# Antibody design against a GntR-type helix-turn-helix domain

The target was an HTH gntR-type domain-containing protein from Micromonosporaceae, possibly a single domain of it. The binding site spanned a helical surface rich in charged residues and an adjoining loop containing glycine and proline.

Target sequence: MPAYTKKQRLIDTLTERIESGEYPPGAKLPSGTELCAEFDVSRQVVRSAIDWLKARGLVEGAPGAGVFVRGGQ

Starting antibody Fv: VH: QVQLVQSGAEVKKPGSSVKVSCKASGGTFSFAAVHWVRQAPGQGLEYLGYISPTYGYTNYNEKFKGRVTITADKSTSTAYMELSSLRSEDTAVYYCARYESGPDFPYSVYWGQGTMVTVSS VL: DVVMTQSPLSLPVTLGQPASISCRSSQSVDEGIGLSSLYWFQQRPGQSPRRLIYKVSFLDSGVPDRFSGSGSGTDFTLKISRVEAEDVGVYYCMQRRFQFLTFGQGTKLEIK

Folding the sequences together gives this model.
Amino acid sequence: MPAYTKKQRLIDTLTERIESGEYPPGAKLPSGTELCAEFDVSRQVVRSAIDWLKARGLVEGAPGAGVFVRGGQ
Amino acid sequence: QVQLVQSGAEVKKPGSSVKVSCKASGGTFSFAAVHWVRQAPGQGLEYLGYISPTYGYTNYNEKFKGRVTITADKSTSTAYMELSSLRSEDTAVYYCARYESGPDFPYSVYWGQGTMVTVSS
Amino acid sequence: DVVMTQSPLSLPVTLGQPASISCRSSQSVDEGIGLSSLYWFQQRPGQSPRRLIYKVSFLDSGVPDRFSGSGSGTDFTLKISRVEAEDVGVYYCMQRRFQFLTFGQGTKLEIK
């Protein structure tokens, strides 16, 4: 069984923040740079985690504006 | 360590309002969401709603039909829950709860000590 | 809305024996990759609730390893391998997959 990776920890943490309301519907996620610094991970790991969250329907990207929690009105 | 300290017990009459405070002390208070939960005597936990102070976002359980208002004052690290048009069935212990999230695994959850609100004629 | 249903609601157990609590959700709370938005809380007599387990099976800090969680989709289980006196209290499952939190009714664990 693969070890719990830095990518999986990032995904789980961001998912928890969304589900707990720390990042409410419509909230802009921290930038890629901020996430790299907070989690001590590469930009590629952050991008991979964000792509996973998009595929799950938790977040959406707005080119040039960032990544947002779905469901904002 | 972070502690959530709630305001003291209250005795209220039907039709009035109550406002319970929840102040974070110790540690670093982030702008994390603050959740409110209540428990009537001998009953289970019932969710009221939450506030995300950073984003100014609130979400309330529809059961309370606009009777609940949750606010926060970031300068004092204090969240508030106000319940209006009180009824005897609102008699309960009211808790605030705060999630602390970060790169560590698992996360920490902090609960206030609870505030007993008694609604009686 | 998602309804969380626990069984049993009352659970008398002999000290040192195992205990098992079931929680069912009216809709799947799966997130994929073996994770589900399912949590377990313990409330000891006279105390605030305490989270024991997050995401089905991960123990919170300071929770004894005699506690374990399992399940997926709509069916989840909390187990205590060997009940001790300090385990007396009410246990709640909770979900966060959807718009706001939903708790089960609670299971009161008592020592026979």

HC and LC denote the binder's heavy and light chains, each numbered sequentially. All structures, and every judgment of whether binding rose, fell or held, were computed rather than measured.

## Step 1: HC Tyr57 and LC Lys55

This step changed HC tyrosine 57 to leucine and LC lysine 55 to serine. The tyrosine had rested against target Pro24 and Pro25, while the lysine grazed target Asp12, Thr15 and Glu16.

Calculations indicated that the pair strongly disfavored complex formation relative to the starting design, which remained the current lead. No reliable bound structure emerged. Losing either a ring against the prolines or a positive charge near acidic residues could have been responsible.

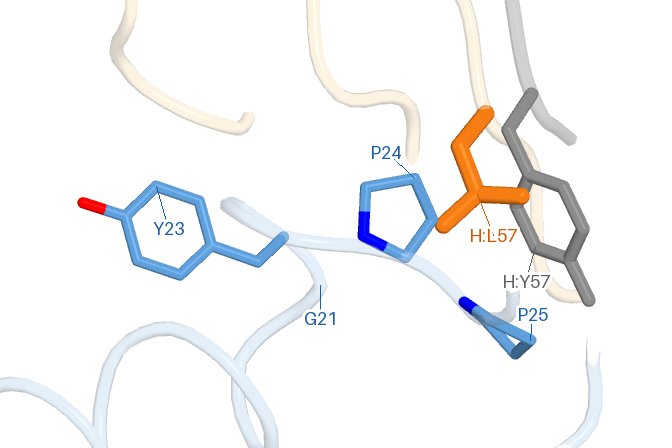
HC tyrosine 57 (gray) to leucine (orange), overlaid on the earlier pose, with target Gly21, Tyr23, Pro24 and Pro25 (blue). Dashes in these pictures mark polar contacts in a single prediction; the text follows the consensus of the predictions, so the two can differ.

## Step 2: HC Tyr55 and LC Lys55

The substitutions were HC tyrosine 55 to valine and LC lysine 55 to tyrosine. HC Tyr55 had lain against target Pro24 and Ala27 and hydrogen-bonded to the Lys28 backbone; the lysine bordered the target helix.

The prediction for this pairing with the target was highly unfavorable, and both were dropped. The complex could not be modelled with confidence. Valine lacks tyrosine's reach and hydroxyl, but its effect was not separable from the LC change.

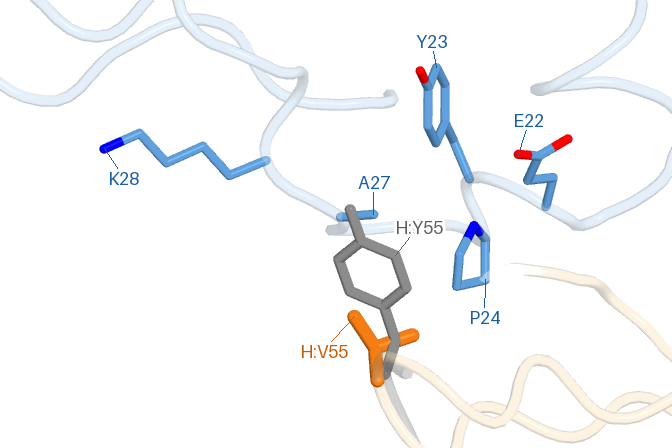
HC tyrosine 55 to valine, overlaid on the earlier pose, with target Pro24, Ala27 and Lys28.

## Step 3: LC Lys55

LC lysine 55 to tyrosine was tested alone. This CDR-L2 lysine had only brushed target Asp12, Thr15 and Glu16.

The substitution was flagged for a large predicted affinity loss and discarded. No dependable pose was found. Such faint contacts did not explain the loss, although attraction to the acidic helix may have mattered. That inference also fitted steps 1 and 2, which removed the same charge.

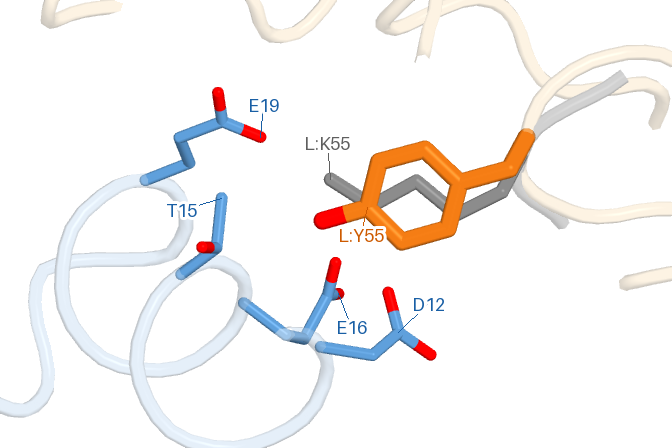
LC lysine 55 to tyrosine, overlaid on the earlier pose, with target Asp12, Thr15, Glu16 and Glu19.

## Step 4: HC Phe105

HC phenylalanine 105 to tyrosine added a hydroxyl to a CDR-H3 ring that had leaned on target Tyr4.

In this variant, modelled binding was about as strong as in the current lead, which was retained. The new tyrosine only skimmed target Met1, suggesting that the earlier contact with Tyr4 had contributed little.

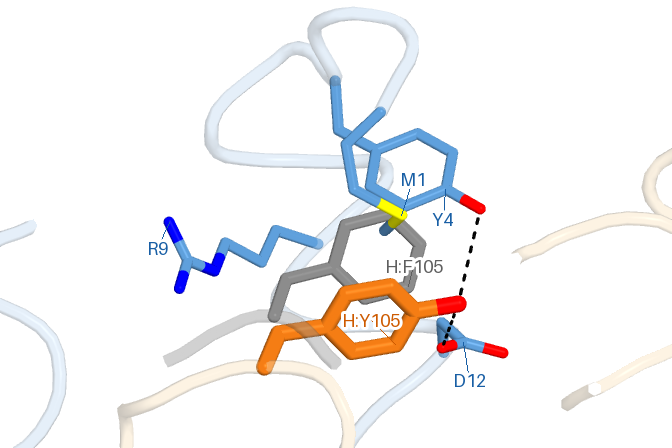
HC phenylalanine 105 to tyrosine, with target Met1, Tyr4, Arg9 and Asp12.

## Step 5: HC Tyr50 and Asp104

HC tyrosine 50 to asparagine was combined with HC aspartate 104 to glycine. The tyrosine had covered target Gly21, and the aspartate had lightly touched target Arg9.

This form was predicted to grip the target less tightly and was set aside. Its placement was uncertain. Asparagine may have covered the target's exposed glycine backbone poorly, or the new glycine may have loosened CDR-H3.

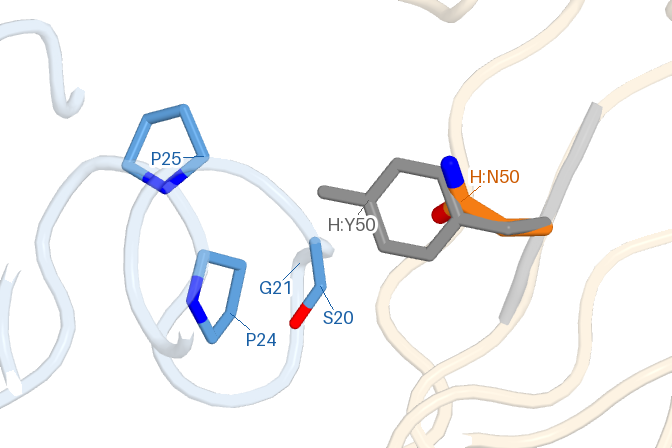
HC tyrosine 50 to asparagine, overlaid on the earlier pose, with target Ser20, Gly21, Pro24 and Pro25.

## Step 6: HC Phe31 and Ser101

This step changed HC phenylalanine 31 to tyrosine and HC serine 101 to alanine. The phenylalanine had no consistent target contact, whereas the serine hydrogen-bonded to target Arg17 and Glu22.

Calculations indicated that the pair favored complex formation, and the variant became the current lead. HC Ala101 nestled against target Glu16 and hydrogen-bonded to Arg17 through its own backbone. HC Tyr31 just reached target Glu22, and HC Pro103 gained contact with target Glu38. CDR-H3 may have seated better, though neither substitution was tested alone.

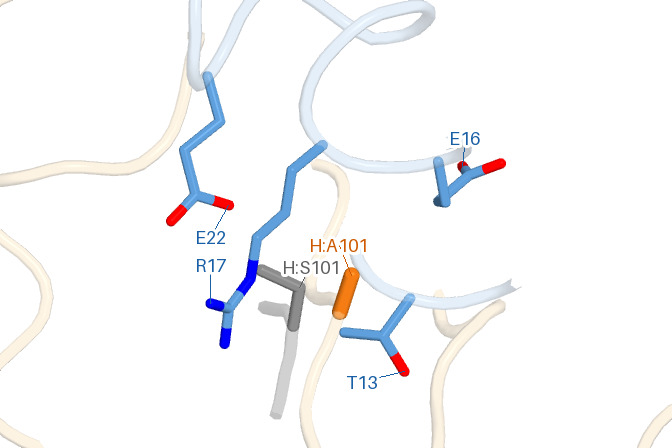
HC serine 101 to alanine, with target Thr13, Glu16, Arg17 and Glu22.

## Step 7: HC Tyr55 with LC Tyr54, Phe58 and Arg96

HC tyrosine 55 to leucine accompanied three LC substitutions: tyrosine 54 to leucine, phenylalanine 58 to tryptophan and arginine 96 to threonine. HC Tyr55 had engaged target Pro24, Ala27 and Lys28, and both LC aromatics lay by target Pro2. The arginine had formed a salt bridge with target Glu16 and lain along Glu19 and Ser20.

The computed verdict was strongly unfavorable, and none was kept. No trustworthy complex resulted. Removing the salt bridge and the hydrogen bond to the target's Lys28 backbone were plausible causes.

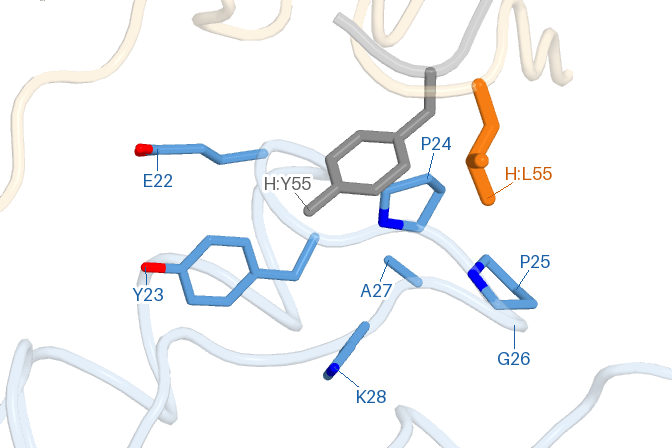
HC tyrosine 55 to leucine, with target residues Glu22 through Lys28.

## Step 8: HC Tyr99 with LC Gly32, Tyr54 and Arg96

The substitutions were HC tyrosine 99 to alanine and, in LC, glycine 32 to valine, tyrosine 54 to histidine and arginine 96 to glutamate. HC Tyr99 had pressed on target Ser20, and LC Arg96 had paired with target Glu16. The glycine had grazed target Arg56, and the framework Tyr54 had brushed target Pro2 and Tyr4.

Modelling flagged a large possible affinity loss, so the current lead stood. The binding geometry was unresolved. Glutamate beside target Glu16 and Glu19 probably brought repulsion, though the other substitutions may have contributed.

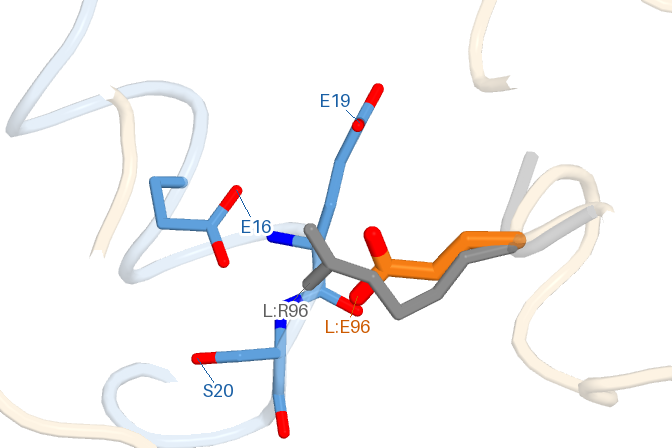
LC arginine 96 to glutamate, overlaid on the earlier pose, with target Glu16, Glu19 and Ser20.

## Step 9: HC Ser52 and Pro103

HC serine 52 to phenylalanine was paired with HC proline 103 to tryptophan. The serine had hydrogen-bonded to the target's Gly21 backbone and touched Pro24. The proline had sat against target Glu38 and Phe39, its backbone hydrogen-bonding to Arg9.

In this variant, predicted binding was far weaker than in the current lead, and it was dropped. No convincing pose emerged. Large rings probably did not fit one or both of these close contacts.

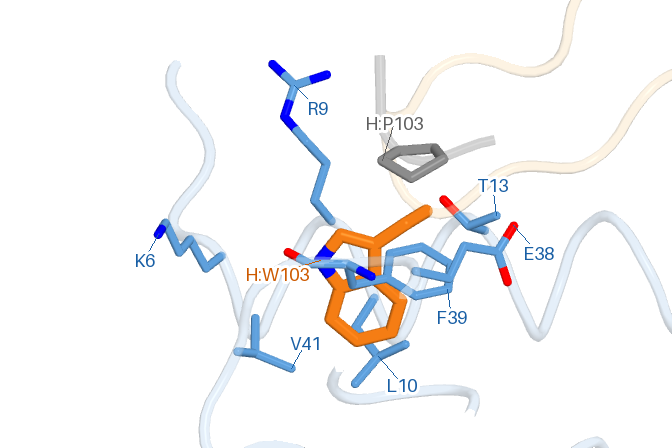
HC proline 103 to tryptophan, overlaid on the earlier pose, with target Arg9, Thr13, Glu38 and Phe39.

## Step 10: HC Tyr50, Gly102 and Pro103 with LC Arg96

This step changed HC tyrosine 50 to histidine, HC glycine 102 to tryptophan, HC proline 103 to tyrosine and LC arginine 96 to histidine. The glycine and proline backbones had hydrogen-bonded to target Thr13 and Arg9, respectively. The tyrosine had covered target Gly21, and the arginine had bridged to target Glu16.

This form was expected to hold the target far less tightly and was discarded. It could not be placed reliably. Crowding at CDR-H3 and loss of the arginine's charge were both reasonable explanations.

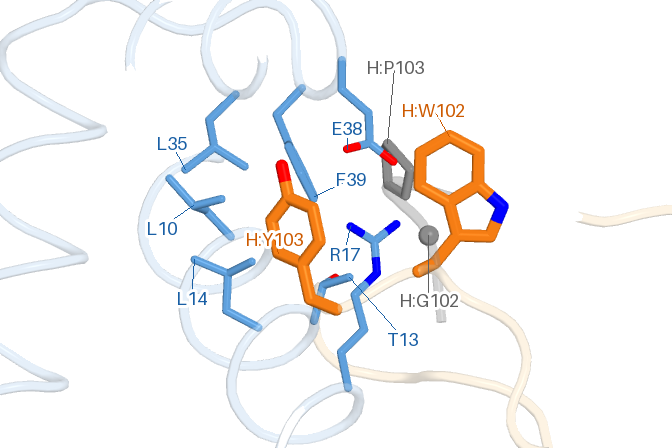
HC glycine 102 to tryptophan and proline 103 to tyrosine, overlaid on the earlier pose, with target Thr13, Arg17, Glu38 and Phe39.

## Step 11: HC Ala33

HC alanine 33 to asparagine replaced a CDR-H1 methyl group that had rested on target Gly21.

Calculations indicated that the substitution disfavored complex formation, so alanine stayed. The asparagine made only glancing contact with target Ser20, Gly21 and Glu22. HC Ser52 lost its hydrogen bond to target Gly21, and HC Tyr107 its packing against target Asp12. The larger, polar side chain may have nudged the binder away from the loop.

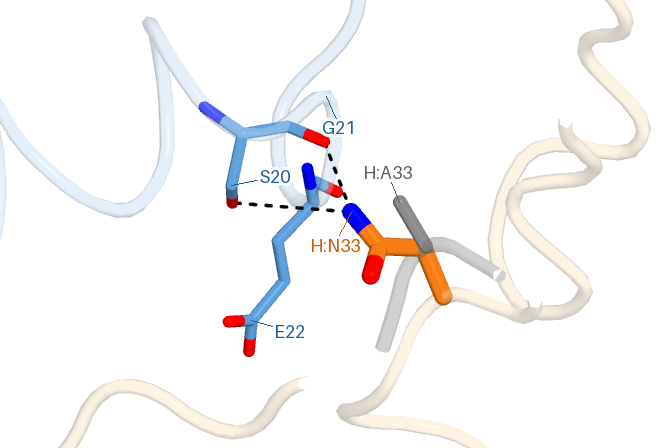
HC alanine 33 to asparagine, with target Ser20, Gly21 and Glu22.

## Step 12: HC Tyr50, Ser52 and Tyr107 with LC Ile33

The HC substitutions were tyrosine 50 to methionine, serine 52 to leucine and tyrosine 107 to glutamine, alongside LC isoleucine 33 to glutamate. The first two residues had contacted the target loop at Gly21. HC Tyr107 had lain against target Asp12 and Glu16, and the isoleucine against target Trp52.

The prediction for this set was very unfavorable, and the current lead was unchanged. No credible bound arrangement was obtained. A poorer fit to the loop, or added negative charge near the acidic helix, could have been responsible.

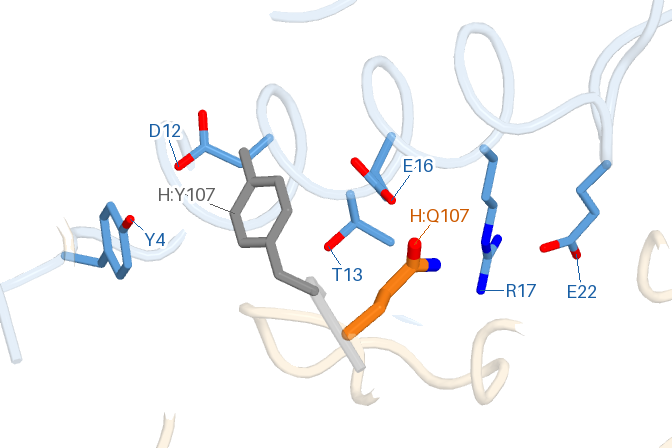
HC tyrosine 107 to glutamine, overlaid on the earlier pose, with target Asp12, Thr13 and Glu16.

## Step 13: LC Ile33

LC isoleucine 33 to arginine altered the CDR-L1 residue that had leaned on target Trp52.

The substitution was flagged for a predicted affinity gain and joined the current lead. Arginine kept the Trp52 contact, reached target Gln8 and Ile11, and formed a salt bridge with Asp12. Its long stem apparently preserved packing while its tip supplied a complementary charge. Elsewhere, LC Gln99 gained a backbone hydrogen bond to target Glu19 and contact with Gly21, while HC Ser52 lost its bond to that glycine.

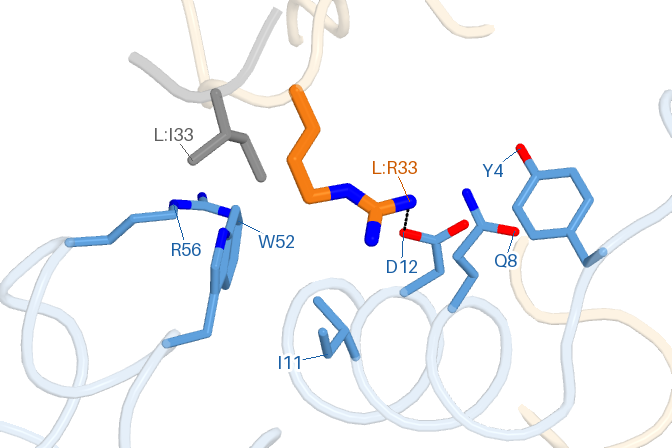
LC isoleucine 33 to arginine, with target Gln8, Ile11, Asp12 and Trp52.

## Step 14: LC Leu35

LC leucine 35 to valine shortened a side chain that had only grazed target Asp12.

In this variant, computed binding roughly matched the current lead, and leucine was kept. Valine made no lasting target contact, and LC Lys55 switched its salt bridge from target Glu16 to Glu19. Trimming a marginal contact and exchanging acidic partners probably cost little.

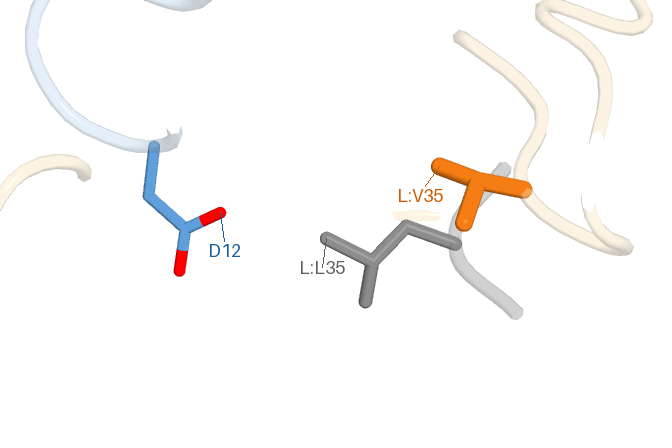
LC leucine 35 to valine, with target Asp12.

## Step 15: HC Gly102 and Tyr107 with LC Glu31 and Phe98

This step changed HC glycine 102 to threonine, HC tyrosine 107 to histidine, LC glutamate 31 to aspartate and LC phenylalanine 98 to asparagine. The glycine, glutamate and phenylalanine backbones had hydrogen-bonded to target Thr13, Arg56 and Glu19, respectively. The tyrosine had hydrogen-bonded to target Asp12 and rested on Glu16, which also lay near the like-charged LC glutamate.

This form was predicted to grip the target more tightly and became the current lead. HC Thr102 kept the backbone bond, HC His107 touched the target only lightly, and LC Asn98 had no stable contact. LC Asp31 sat near another acid, target Glu19.

That glutamate gained salt bridges with LC Lys55 and Arg96, while losing one with LC Arg97 and its backbone bond with LC Gln99. LC Lys55 gave up its bridge to target Glu16, and HC Ala33 gained contact with target Ser20. The rearranged charge pairs may have helped, but no single substitution could be credited.

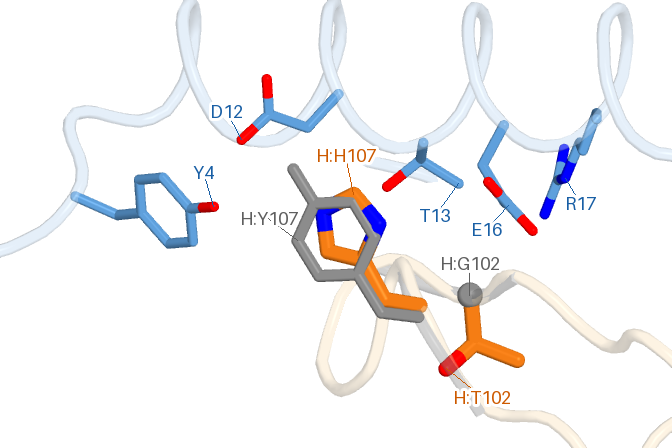
HC tyrosine 107 to histidine and glycine 102 to threonine, with target Tyr4, Asp12, Thr13, Glu16 and Arg17.

## The resulting design

The step 15 variant was the best overall, with far better predicted binding than the start and a confidently modelled interface. It carried HC Tyr31, Ala101, Thr102 and His107, and LC Asp31, Arg33 and Asn98.

Final sequence: VH: QVQLVQSGAEVKKPGSSVKVSCKASGGTFSYAAVHWVRQAPGQGLEYLGYISPTYGYTNYNEKFKGRVTITADKSTSTAYMELSSLRSEDTAVYYCARYEATPDFPHSVYWGQGTMVTVSS VL: DVVMTQSPLSLPVTLGQPASISCRSSQSVDDGRGLSSLYWFQQRPGQSPRRLIYKVSFLDSGVPDRFSGSGSGTDFTLKISRVEAEDVGVYYCMQRRNQFLTFGQGTKLEIK

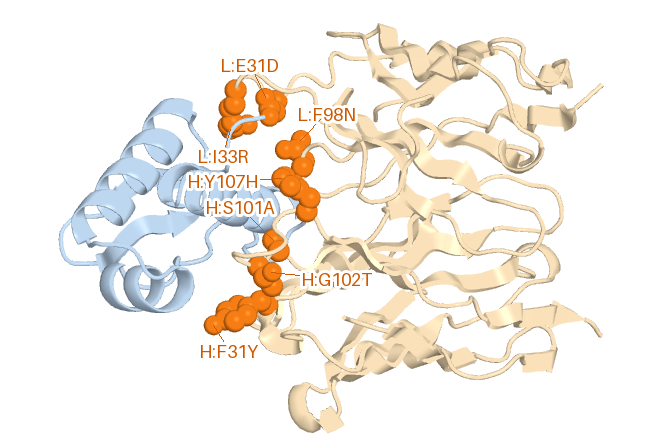
The final complex, with the target pale blue, the binder pale orange and side chains that differ from the start as orange spheres.

## What the predictions favored

Opposite target Asp12, Glu16 and Glu19, the predictions favored long, positively charged LC side chains. Single substitutions supported Lys55 and Arg33, although Arg33 was not among the final model's main contacts. Arg96 bridged both glutamates in that model, but was only ever replaced alongside other residues.

Along the target loop from Gly21 to Lys28, the favored designs combined small HC residues, Ala33 and Ser52, with HC tyrosines at 50, 55 and 57. Only Ala33 was tested in isolation. In CDR-H3, compact Ala101, Thr102 and Pro103 offered backbone hydrogen bonds to target Arg17, Thr13 and Arg9. HC position 105 and LC position 35 tolerated conservative changes.

The predictions argued against removing or reversing the LC positive charges, or putting a larger polar residue at HC position 33. With less certainty, they also disfavored replacing the loop-facing tyrosines or placing bulky side chains at HC positions 52, 102 and 103.